Side-chain substitutions in a minibinder against a bacterial mobilization protein

The target was a bacterial mobilization protein, or possibly one domain of it: MASIDERIAALEAKLKQEKARKAKILARQRAAQAKLTRQQDTRRKILVGAAILAKVERGEWPKDKLLAMMDATLTRADDRALFGLPAPTTDPALDGSEPVEPPALTKRP

The starting binder had 70 residues: SAYAEARGSLETFERMVEEGDPDDFPAIFRQLVRTTMLLLELPKEESRELRRRLRAARAEFVRKVPESLQ

The two are predicted to dock like this:
């Protein structure tokens, strides 16, 4: 039944299959390494942020300076709510509306 | 009340630190920010116990973050 050509074709198909399996394993390993790198970056940012928050809580860093920086920098409503800042106003709110009262729209604990 | 809100936020932070794993660290940090801001709105004398608890939980959280880097 199996000619030499048919046996060669079967070996070539098996090789392609094994190469494909190897490529999938390597792709998973690369994805896992990228995840670890992002986690390490996140952890470094958390440690820096926790140290700054501790200084502000202890009175070693001016609270008003931190809040002024965040007010000038943050644009997302969820982010601003973390610091007790009012939600950002949009252009339609500026066109003839009084400024909106501090946010009742953000979730509270 | 503002005190009750801060205490509730602190209790949530304490639970998250105790129960969380590395995938939860960003959410735990956001809770730390929220709790810190709530406590800063209270007079220092009225929030002394909550601040003591915050400092302890924050230290435990910071300890866990370096462990995950190894």
């Amino acid at each position: 039944m199996a000619s030499i050509d048919e046996r060669i074709a079967a070996l070539e198909a098996k090789l392609k299959q094994e190469k494909a399996r190897k490529a999938k394993i390597l792709a998973r390993q690369r994805a896992a390494q990228a995840k670890l790198t992002r986690q390490q970056d996140t952890r470094r940012k958390i440690l820096v942020g926790a140290a700054i928050l501790a200084k502000v809580e202890r009175g070693e860093w001016p609270k008003d300076k931190l809040l002024a920086m965040m007010d000038a920098t943050l644009t997302r409503a969820d982010d601003r709510a973390l610091f007790g800042l009012p939600a950002p106003t949009t252009d339609p709110a500026l066109d003839g509306s009084e400024p909106v009262e501090p946010p009742a729209l953000t979730k509270r604990p | 009340s503002a005190y009750a809100e801060a205490r509730g936020s602190l209790e949530t932070f304490e639970r998250m630190v105790e129960e969380g794993d590395p995938d939860d660290f960003p959410a735990i940090f956001r809770q730390l920010v929220r709790t810190t801001m709530l406590l800063l709105e209270l007079p220092k004398e009225e929030s002394r116990e909550l601040r003591r608890r915050l400092r302890a939980a924050r230290a435990e959280f910071v300890r866990k973050v370096p462990e995950s880097l190894q």

Every structure and outcome described here was computed, and none was confirmed by experiment.

The first design introduced p.Glu5Asp, p.Phe29Arg and p.Leu69Met into the starting binder, and predicted affinity was lower. Binder Phe29 had rested on target Ile46, Gly49 and Leu53, and Leu69 on target Arg43, while Glu5 had no stable partner. The variant could not be placed reliably on the target. Putting a charge against the nonpolar patch under position 29 was the likeliest cause, though it was not tested alone.

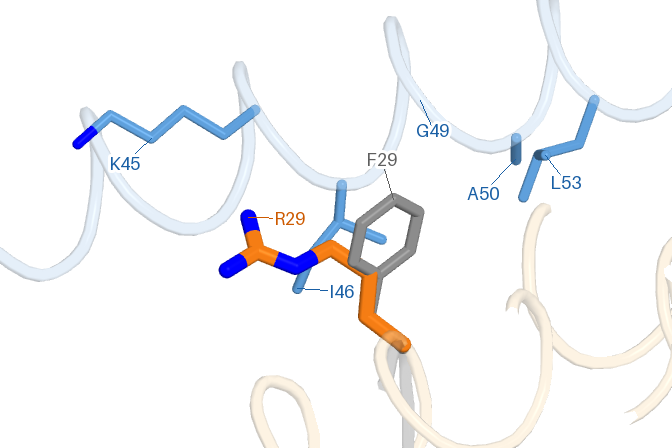
The p.Phe29Arg substitution, with the old side chain in gray, the new one in orange, and target residues including Ile46, Gly49 and Leu53 in blue. These views use one predicted model apiece and draw its polar contacts as dashes; some don't hold up in repeat predictions, and the text doesn't count them.

The second design, also built on the starting binder, combined p.Arg30Thr, p.Glu41Arg and p.Pro66Val. Predicted affinity was much higher, and it became the current lead. Binder Thr30 kept the contact with target Leu82, which binder Arg34 now joined. Arg41 gave up a salt bridge to target Lys63 and only grazed target Gly84. Val66 settled against target Leu47, where proline had made no lasting contact. Removing proline may also have steadied the binder's third helix.

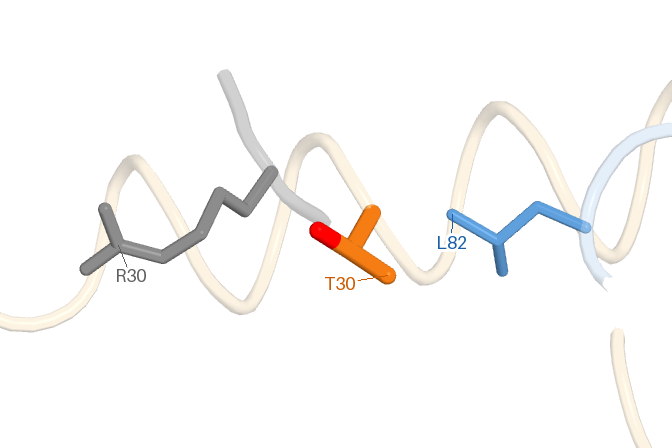
The p.Arg30Thr substitution beside target Leu82.

Adding p.Val33Met, p.Leu40Arg and p.Lys44Glu to that lead was expected to reduce affinity greatly. Binder Met33 kept target Leu53 but lost target Phe83, position 40 shifted from target Lys63 to Val56, and position 44 lost a faint contact with target Arg58. Binder Thr36 gained target Glu57. Methionine may have fitted poorly, or arginine may have been unwelcome near a lysine.

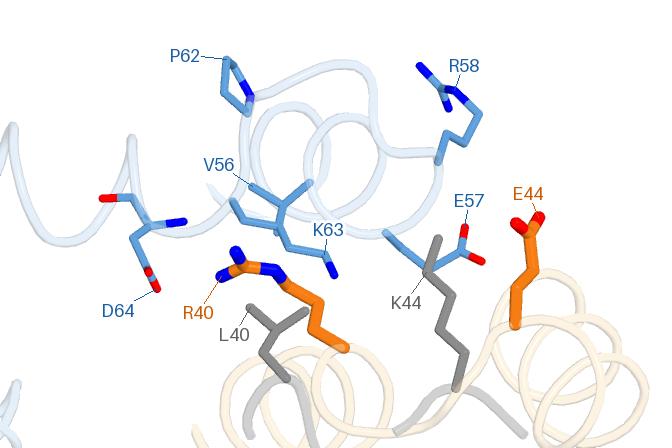
The p.Leu40Arg and p.Lys44Glu substitutions near target Val56, Arg58 and Lys63.

With p.Met37Trp and p.Ser68Tyr, predicted affinity fell steeply. Binder Met37 had lain against target Phe83, and Ser68 had hydrogen-bonded to target Arg43. No dependable model of the new complex emerged. Both replacements were bulky aromatics, so crowding at either site was a plausible explanation.

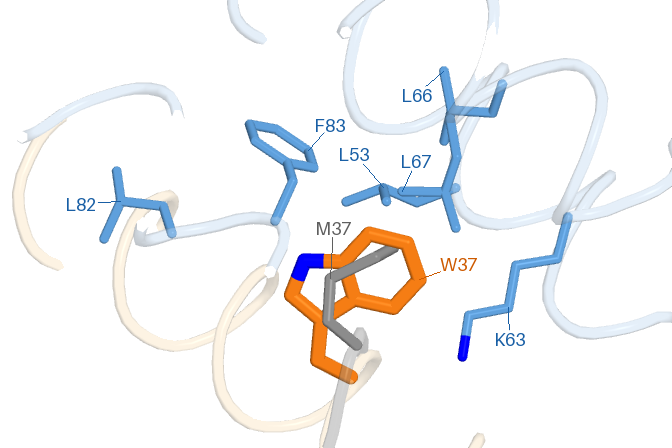
The p.Met37Trp substitution among target Leu66, Leu67, Leu82 and Phe83.

A design with p.Asp24Asn and p.Phe29Tyr left predicted affinity about the same and was not carried forward. Binder Tyr29 covered target Ile46, Gly49 and Leu53 just as phenylalanine had, suggesting that the patch accepted either ring. Asn24 lost a hydrogen bond to the backbone of target Thr106, apparently at little cost.

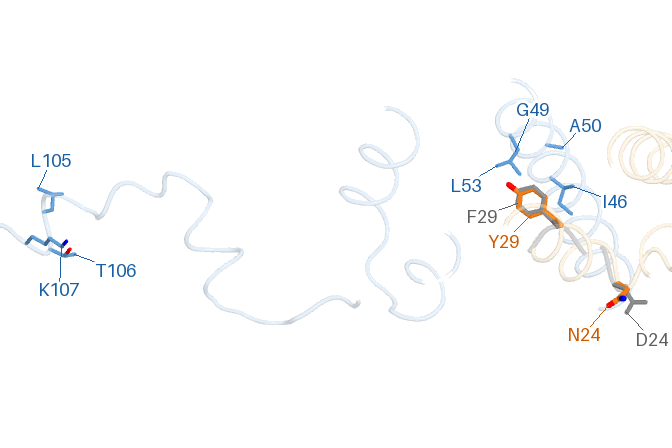
The p.Phe29Tyr and p.Asp24Asn substitutions with target Ile46, Leu53 and Thr106.

The combination of p.Asp23Asn, p.Ile28Leu and p.Leu40Asn gave far lower predicted affinity, and its position on the target was uncertain. In the current lead, Asp23 only brushed target Gln39, Ile28 had no regular target contact, and Leu40 leaned on target Lys63. A short, polar asparagine may have been a poor partner for the lysine's hydrocarbon stem, although Leu28 could also have disturbed the binder's own packing.

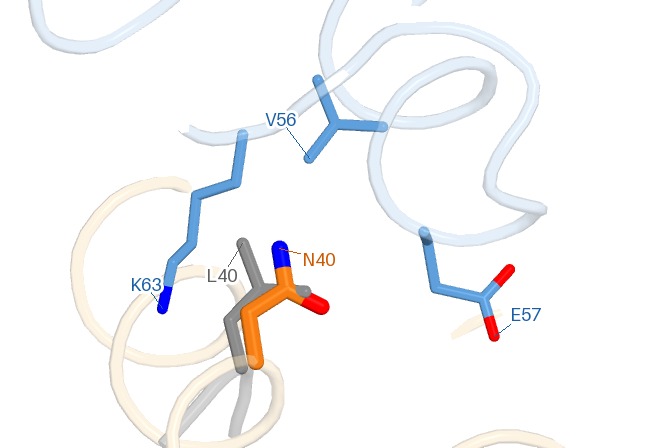
The p.Leu40Asn substitution near target Val56, Glu57 and Lys63.

Pairing p.Met37Val with p.Leu69Glu was expected to reduce affinity. Binder Val37 still reached target Phe83, and Glu69 formed a salt bridge with target Arg43 while losing target Gln40. However, that arginine lost its contact with binder Phe25 and its hydrogen bond to the backbone of binder Ser68, and binder Arg34 left target Leu82. The new charge pair apparently did not repay these losses.

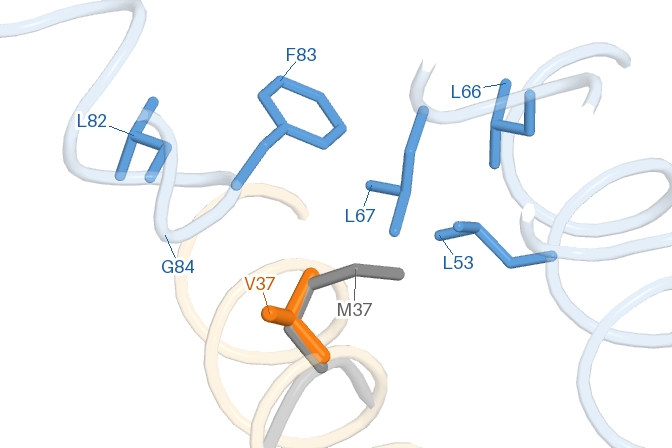
The p.Met37Val substitution with target Leu53, Leu82 and Phe83.

After p.Leu32Tyr and p.Leu54Ile, predicted affinity was essentially unchanged, and the current lead stood. Binder Tyr32 retained target Ala50 and Leu53 and added a hydrogen bond to the backbone of target Ala54, while Ile54 lost a slight touch on target Glu57. Elsewhere, binder Phe29 gained target Ala50, but binder Arg34 left target Leu82 and binder Arg58 lost its salt bridge to target Glu57. Gains and losses may have cancelled.

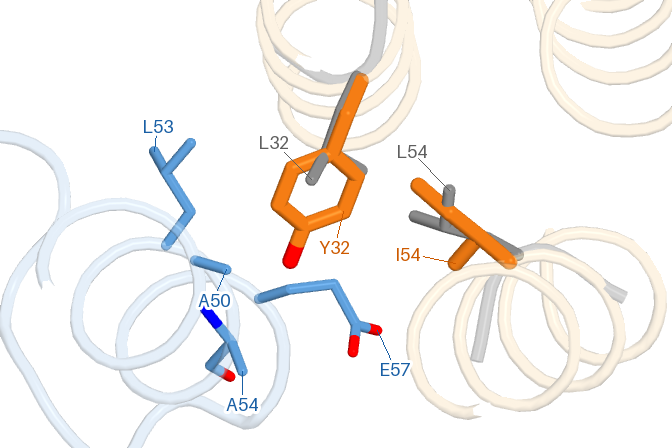
The p.Leu32Tyr and p.Leu54Ile substitutions beside target Ala50, Leu53, Ala54 and Glu57.

The design carrying p.Asp24Glu and p.Ser68Ala had lower predicted affinity. Binder Glu24 lost the bond to target Thr106. Ala68 kept its packing and backbone hydrogen bond with target Arg43, but lacked the hydroxyl for serine's side-chain bond. Because losing the target Thr106 bond had been tolerated earlier, the missing hydroxyl was the stronger suspect.

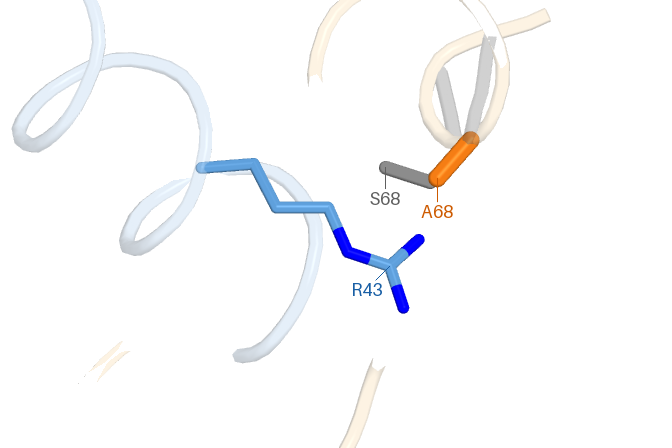
The p.Ser68Ala substitution next to target Arg43.

Introducing p.Thr30Gly and p.Lys44Met lowered predicted affinity sharply. Binder Gly30 no longer reached target Leu82, while Met44 merely traded a glancing contact with target Arg58 for one with target Glu57. Binder Phe25, Val33 and Arg34 also lost target Arg43, Phe83 and Leu82, respectively. Glycine has no side chain and favors helices poorly, so it may have loosened this stretch of the second helix.

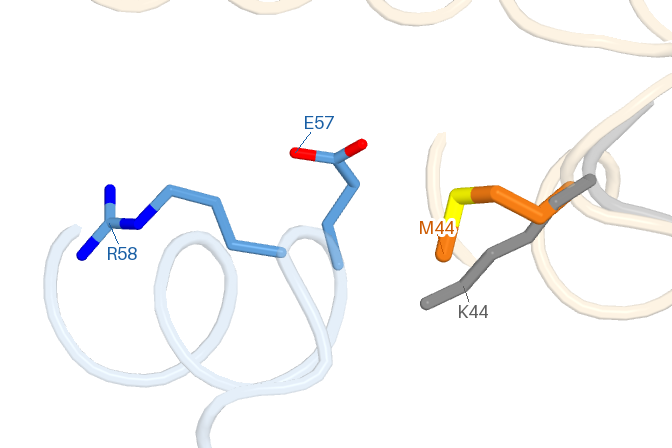
The p.Lys44Met substitution near target Glu57 and Arg58.

For p.Thr30Met with p.Arg55Lys, predicted affinity was much lower. Binder Met30 preserved the contact with target Leu82, and Thr36 gained target Leu53, but Lys55 lost both packing and a salt bridge with target Glu57. This pointed toward position 55, where lysine kept the charge but lacked arginine's reach and broad hydrogen-bonding group.

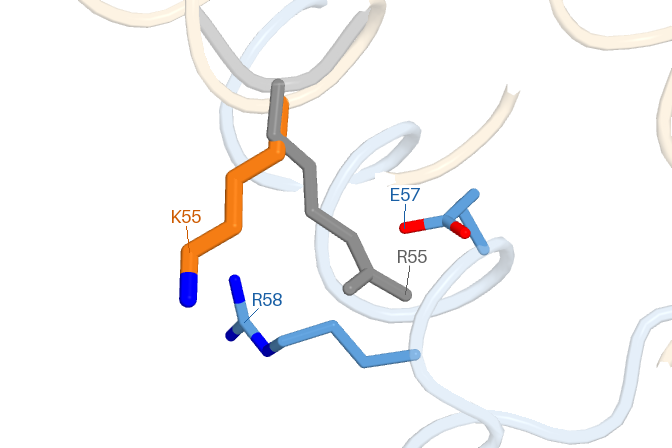
The p.Arg55Lys substitution with target Glu57 and Arg58.

Together, p.Phe29Leu and p.Arg34Thr were expected to reduce affinity substantially. Binder Leu29 held target Ile46 but no longer spanned target Gly49 and Leu53, and Thr34 hardly reached target Leu82. Binder Val65 gained target Ile46, while Phe25 lost target Arg43. A flat ring probably covered the shallow surface over the glycine better than leucine did, though either shortening could have contributed.

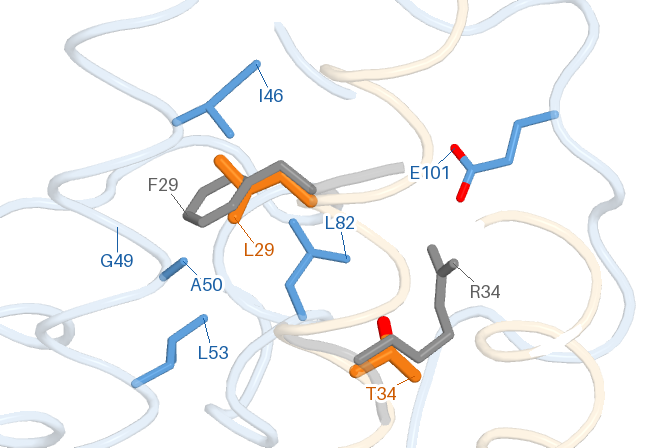
The p.Phe29Leu and p.Arg34Thr substitutions with target Ile46, Gly49, Leu53 and Leu82.

A design with p.Thr30Arg and p.Val66Ala was expected to enhance affinity, and it became the current lead, retaining Arg41. The restored binder Arg30 lay against target Leu82 and now formed a salt bridge with target Asp79, which it had not done in the starting complex. Ala66 only skimmed target Leu47, but binder Val65 gained target Ile46. Arginine plausibly suited this site by offering a nonpolar stem to the leucine and a positive tip to the aspartate, while alanine may have favored the helix.

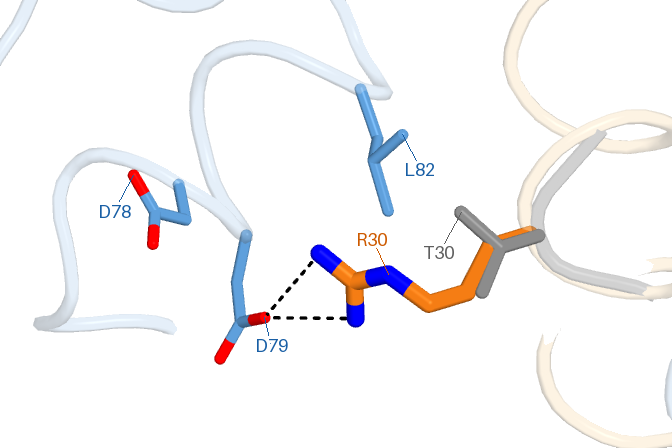
The p.Thr30Arg substitution beside target Asp78, Asp79 and Leu82.

Against this new lead, p.Arg41Glu and p.Leu54Phe made no appreciable difference to predicted affinity, and neither was kept. Binder Glu41 recovered the salt bridge to target Lys63, where arginine had no stable partner, and Phe54 rested more fully on target Glu57. Target Ala50 passed from binder Leu32 to Phe29. The salt bridge may have offered little because water competes for exposed charges.

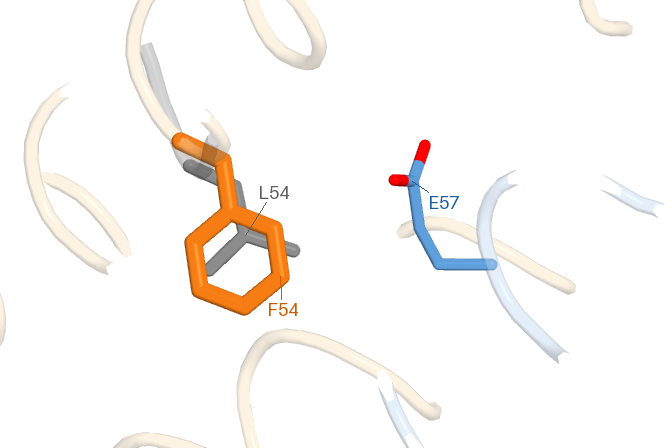
The p.Leu54Phe substitution next to target Glu57.

When p.Val33Ile, p.Arg41Glu and p.Ala66Glu were combined, predicted affinity stayed roughly level, and the current lead remained. Binder Ile33 kept target Leu82 and Phe83 but lost target Leu53. Glu41 again paired with target Lys63, Glu66 lay against target Leu47, and binder Val65 lost target Ile46. Position 33 thus seemed to accept another branched side chain, and position 66 even a charged one.

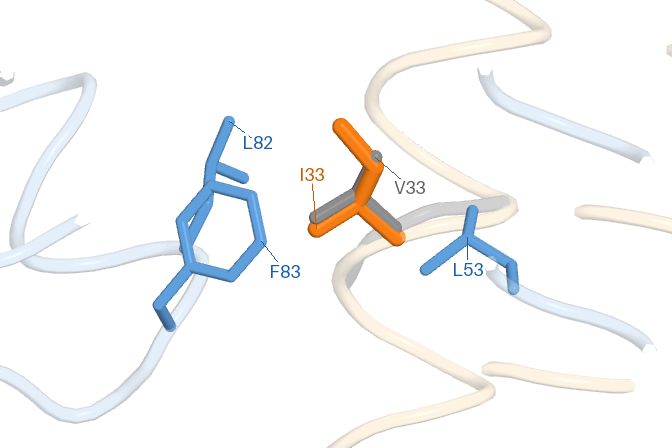
The p.Val33Ile substitution among target Leu53, Leu82 and Phe83.

The substitutions p.Leu40Ala and p.Leu69Met lowered predicted affinity. Binder Ala40 scarcely reached target Lys63, and Met69 kept target Arg43 but lost target Gln40. Binder Phe25 also left that arginine, while Thr36 gained target Leu53. Each leucine seemed to fill its site better than its replacement, but their effects could not be separated.

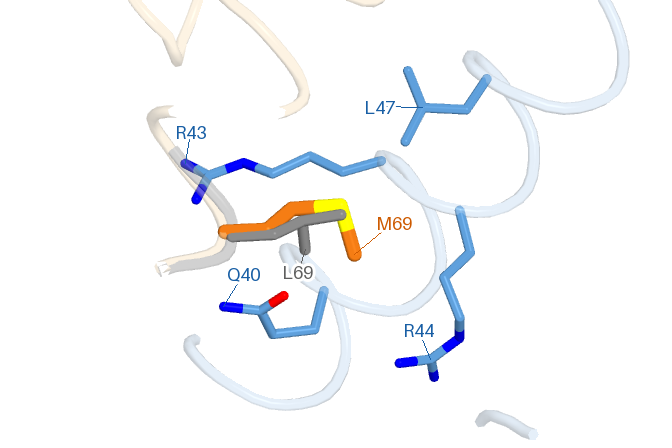
The p.Leu69Met substitution near target Gln40, Arg43, Arg44 and Leu47.

A design bearing p.Arg30Ser, p.Val65Leu and p.Leu69Ser showed a large drop in predicted affinity. Binder Ser30 lost target Asp79 and Leu82, and binder Val33 and Arg34 also left that leucine. Leu65 kept target Ile46 and made a backbone hydrogen bond to target Arg43, but stopped packing against that arginine and target Leu47. Ser69 lost target Gln40, and binder Phe25 lost target Arg43. New contacts from binder Thr36 and Leu40 to target Leu53 and Val56, respectively, apparently could not offset thinner packing along both helices.

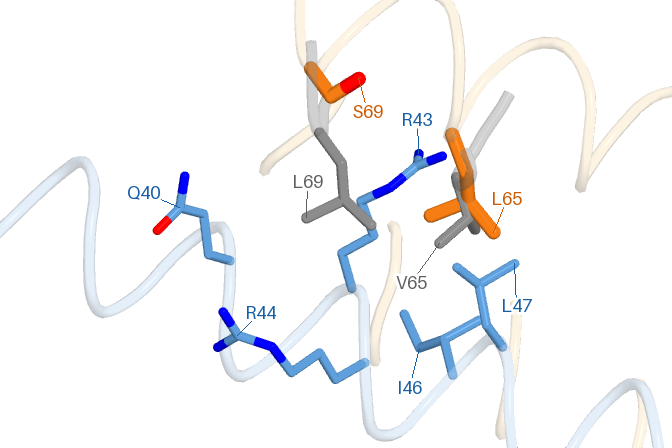
The p.Val65Leu and p.Leu69Ser substitutions with target Gln40, Arg43, Ile46 and Leu47.

With p.Arg58Lys and p.Ser68Gln, predicted affinity was lower. Binder Lys58 stayed on target Ala54 and was no longer close to the like charge of target Arg58, but lost its salt bridge to target Glu57. Gln68 still touched target Arg43, yet exchanged its hydrogen bonds there for a backbone bond to target Gln40. Binder Phe25 and Arg55 also stopped packing against target Arg43 and Glu57, respectively. Either disrupted polar network could have explained the decline.

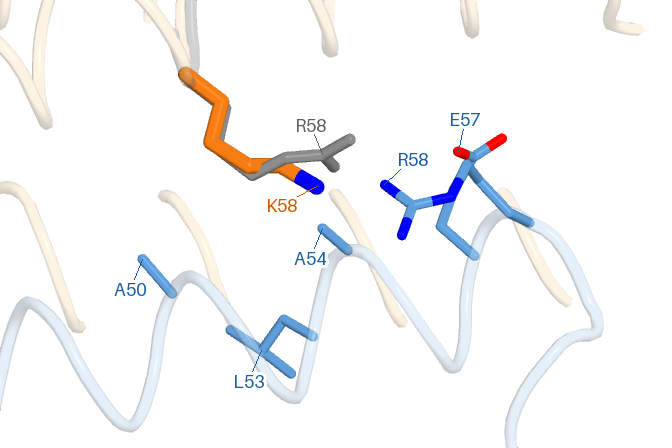
The p.Arg58Lys substitution near target Ala54, Glu57 and Arg58.

The best design overall was the lead produced by p.Thr30Arg and p.Val66Ala: SAYAEARGSLETFERMVEEGDPDDFPAIFRQLVRTTMLLLRLPKEESRELRRRLRAARAEFVRKVAESLQ

Its interface was modelled with confidence, and its predicted affinity was much higher than that of the starting binder. Since position 30 had returned to arginine, the only net substitutions were p.Glu41Arg and p.Pro66Ala. Designs restoring Glu41 had changed little, so removing proline was the likelier source of the gain, although no design isolated it.

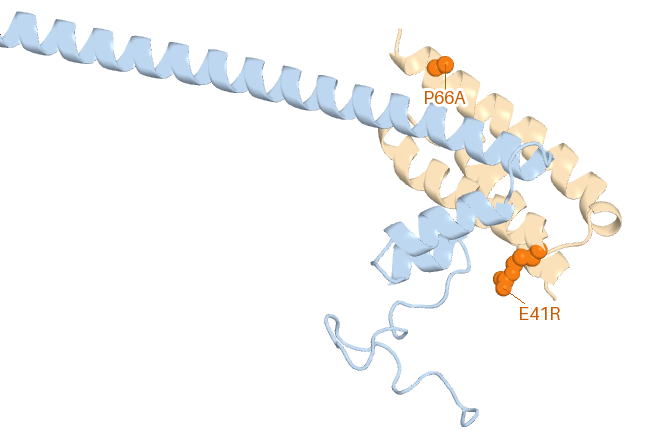
The whole final complex, with the target in pale blue, the binder in pale orange and side chains that differ from the start as orange spheres.

Overall, the predictions favored a binder whose second and third helices covered the target's nonpolar surface and paired with the charges around it. Because substitutions always came in groups, each positional preference was an inference. On the second helix, these were an aromatic ring at 29 over target Ile46, Gly49 and Leu53, valine or isoleucine at 33 and methionine at 37 against target Phe83, and leucine at 40 beside target Lys63. Arginines at binder positions 30 and 34 covered target Leu82, with the former also reaching target Asp79, though threonine was workable at 30.

On the third helix, the predictions favored arginines at 55 and 58 around target Glu57, valine at 65 against target Ile46 and Leu47, and serine at 68 with leucine at 69 at target Arg43. Binder Phe25, Arg51, Phe61 and Val62 also formed part of the interface but were never varied, whereas positions 32, 41, 54 and 66 allowed some freedom. The predictions argued against proline at 66, glycine or serine at 30, lysine in place of the arginines at 55 and 58, charge at 29, polar or small residues at 40, and bulky rings at 37 and 68. An added salt bridge or hydrogen bond did not reliably raise predicted affinity, particularly when existing packing was lost in exchange.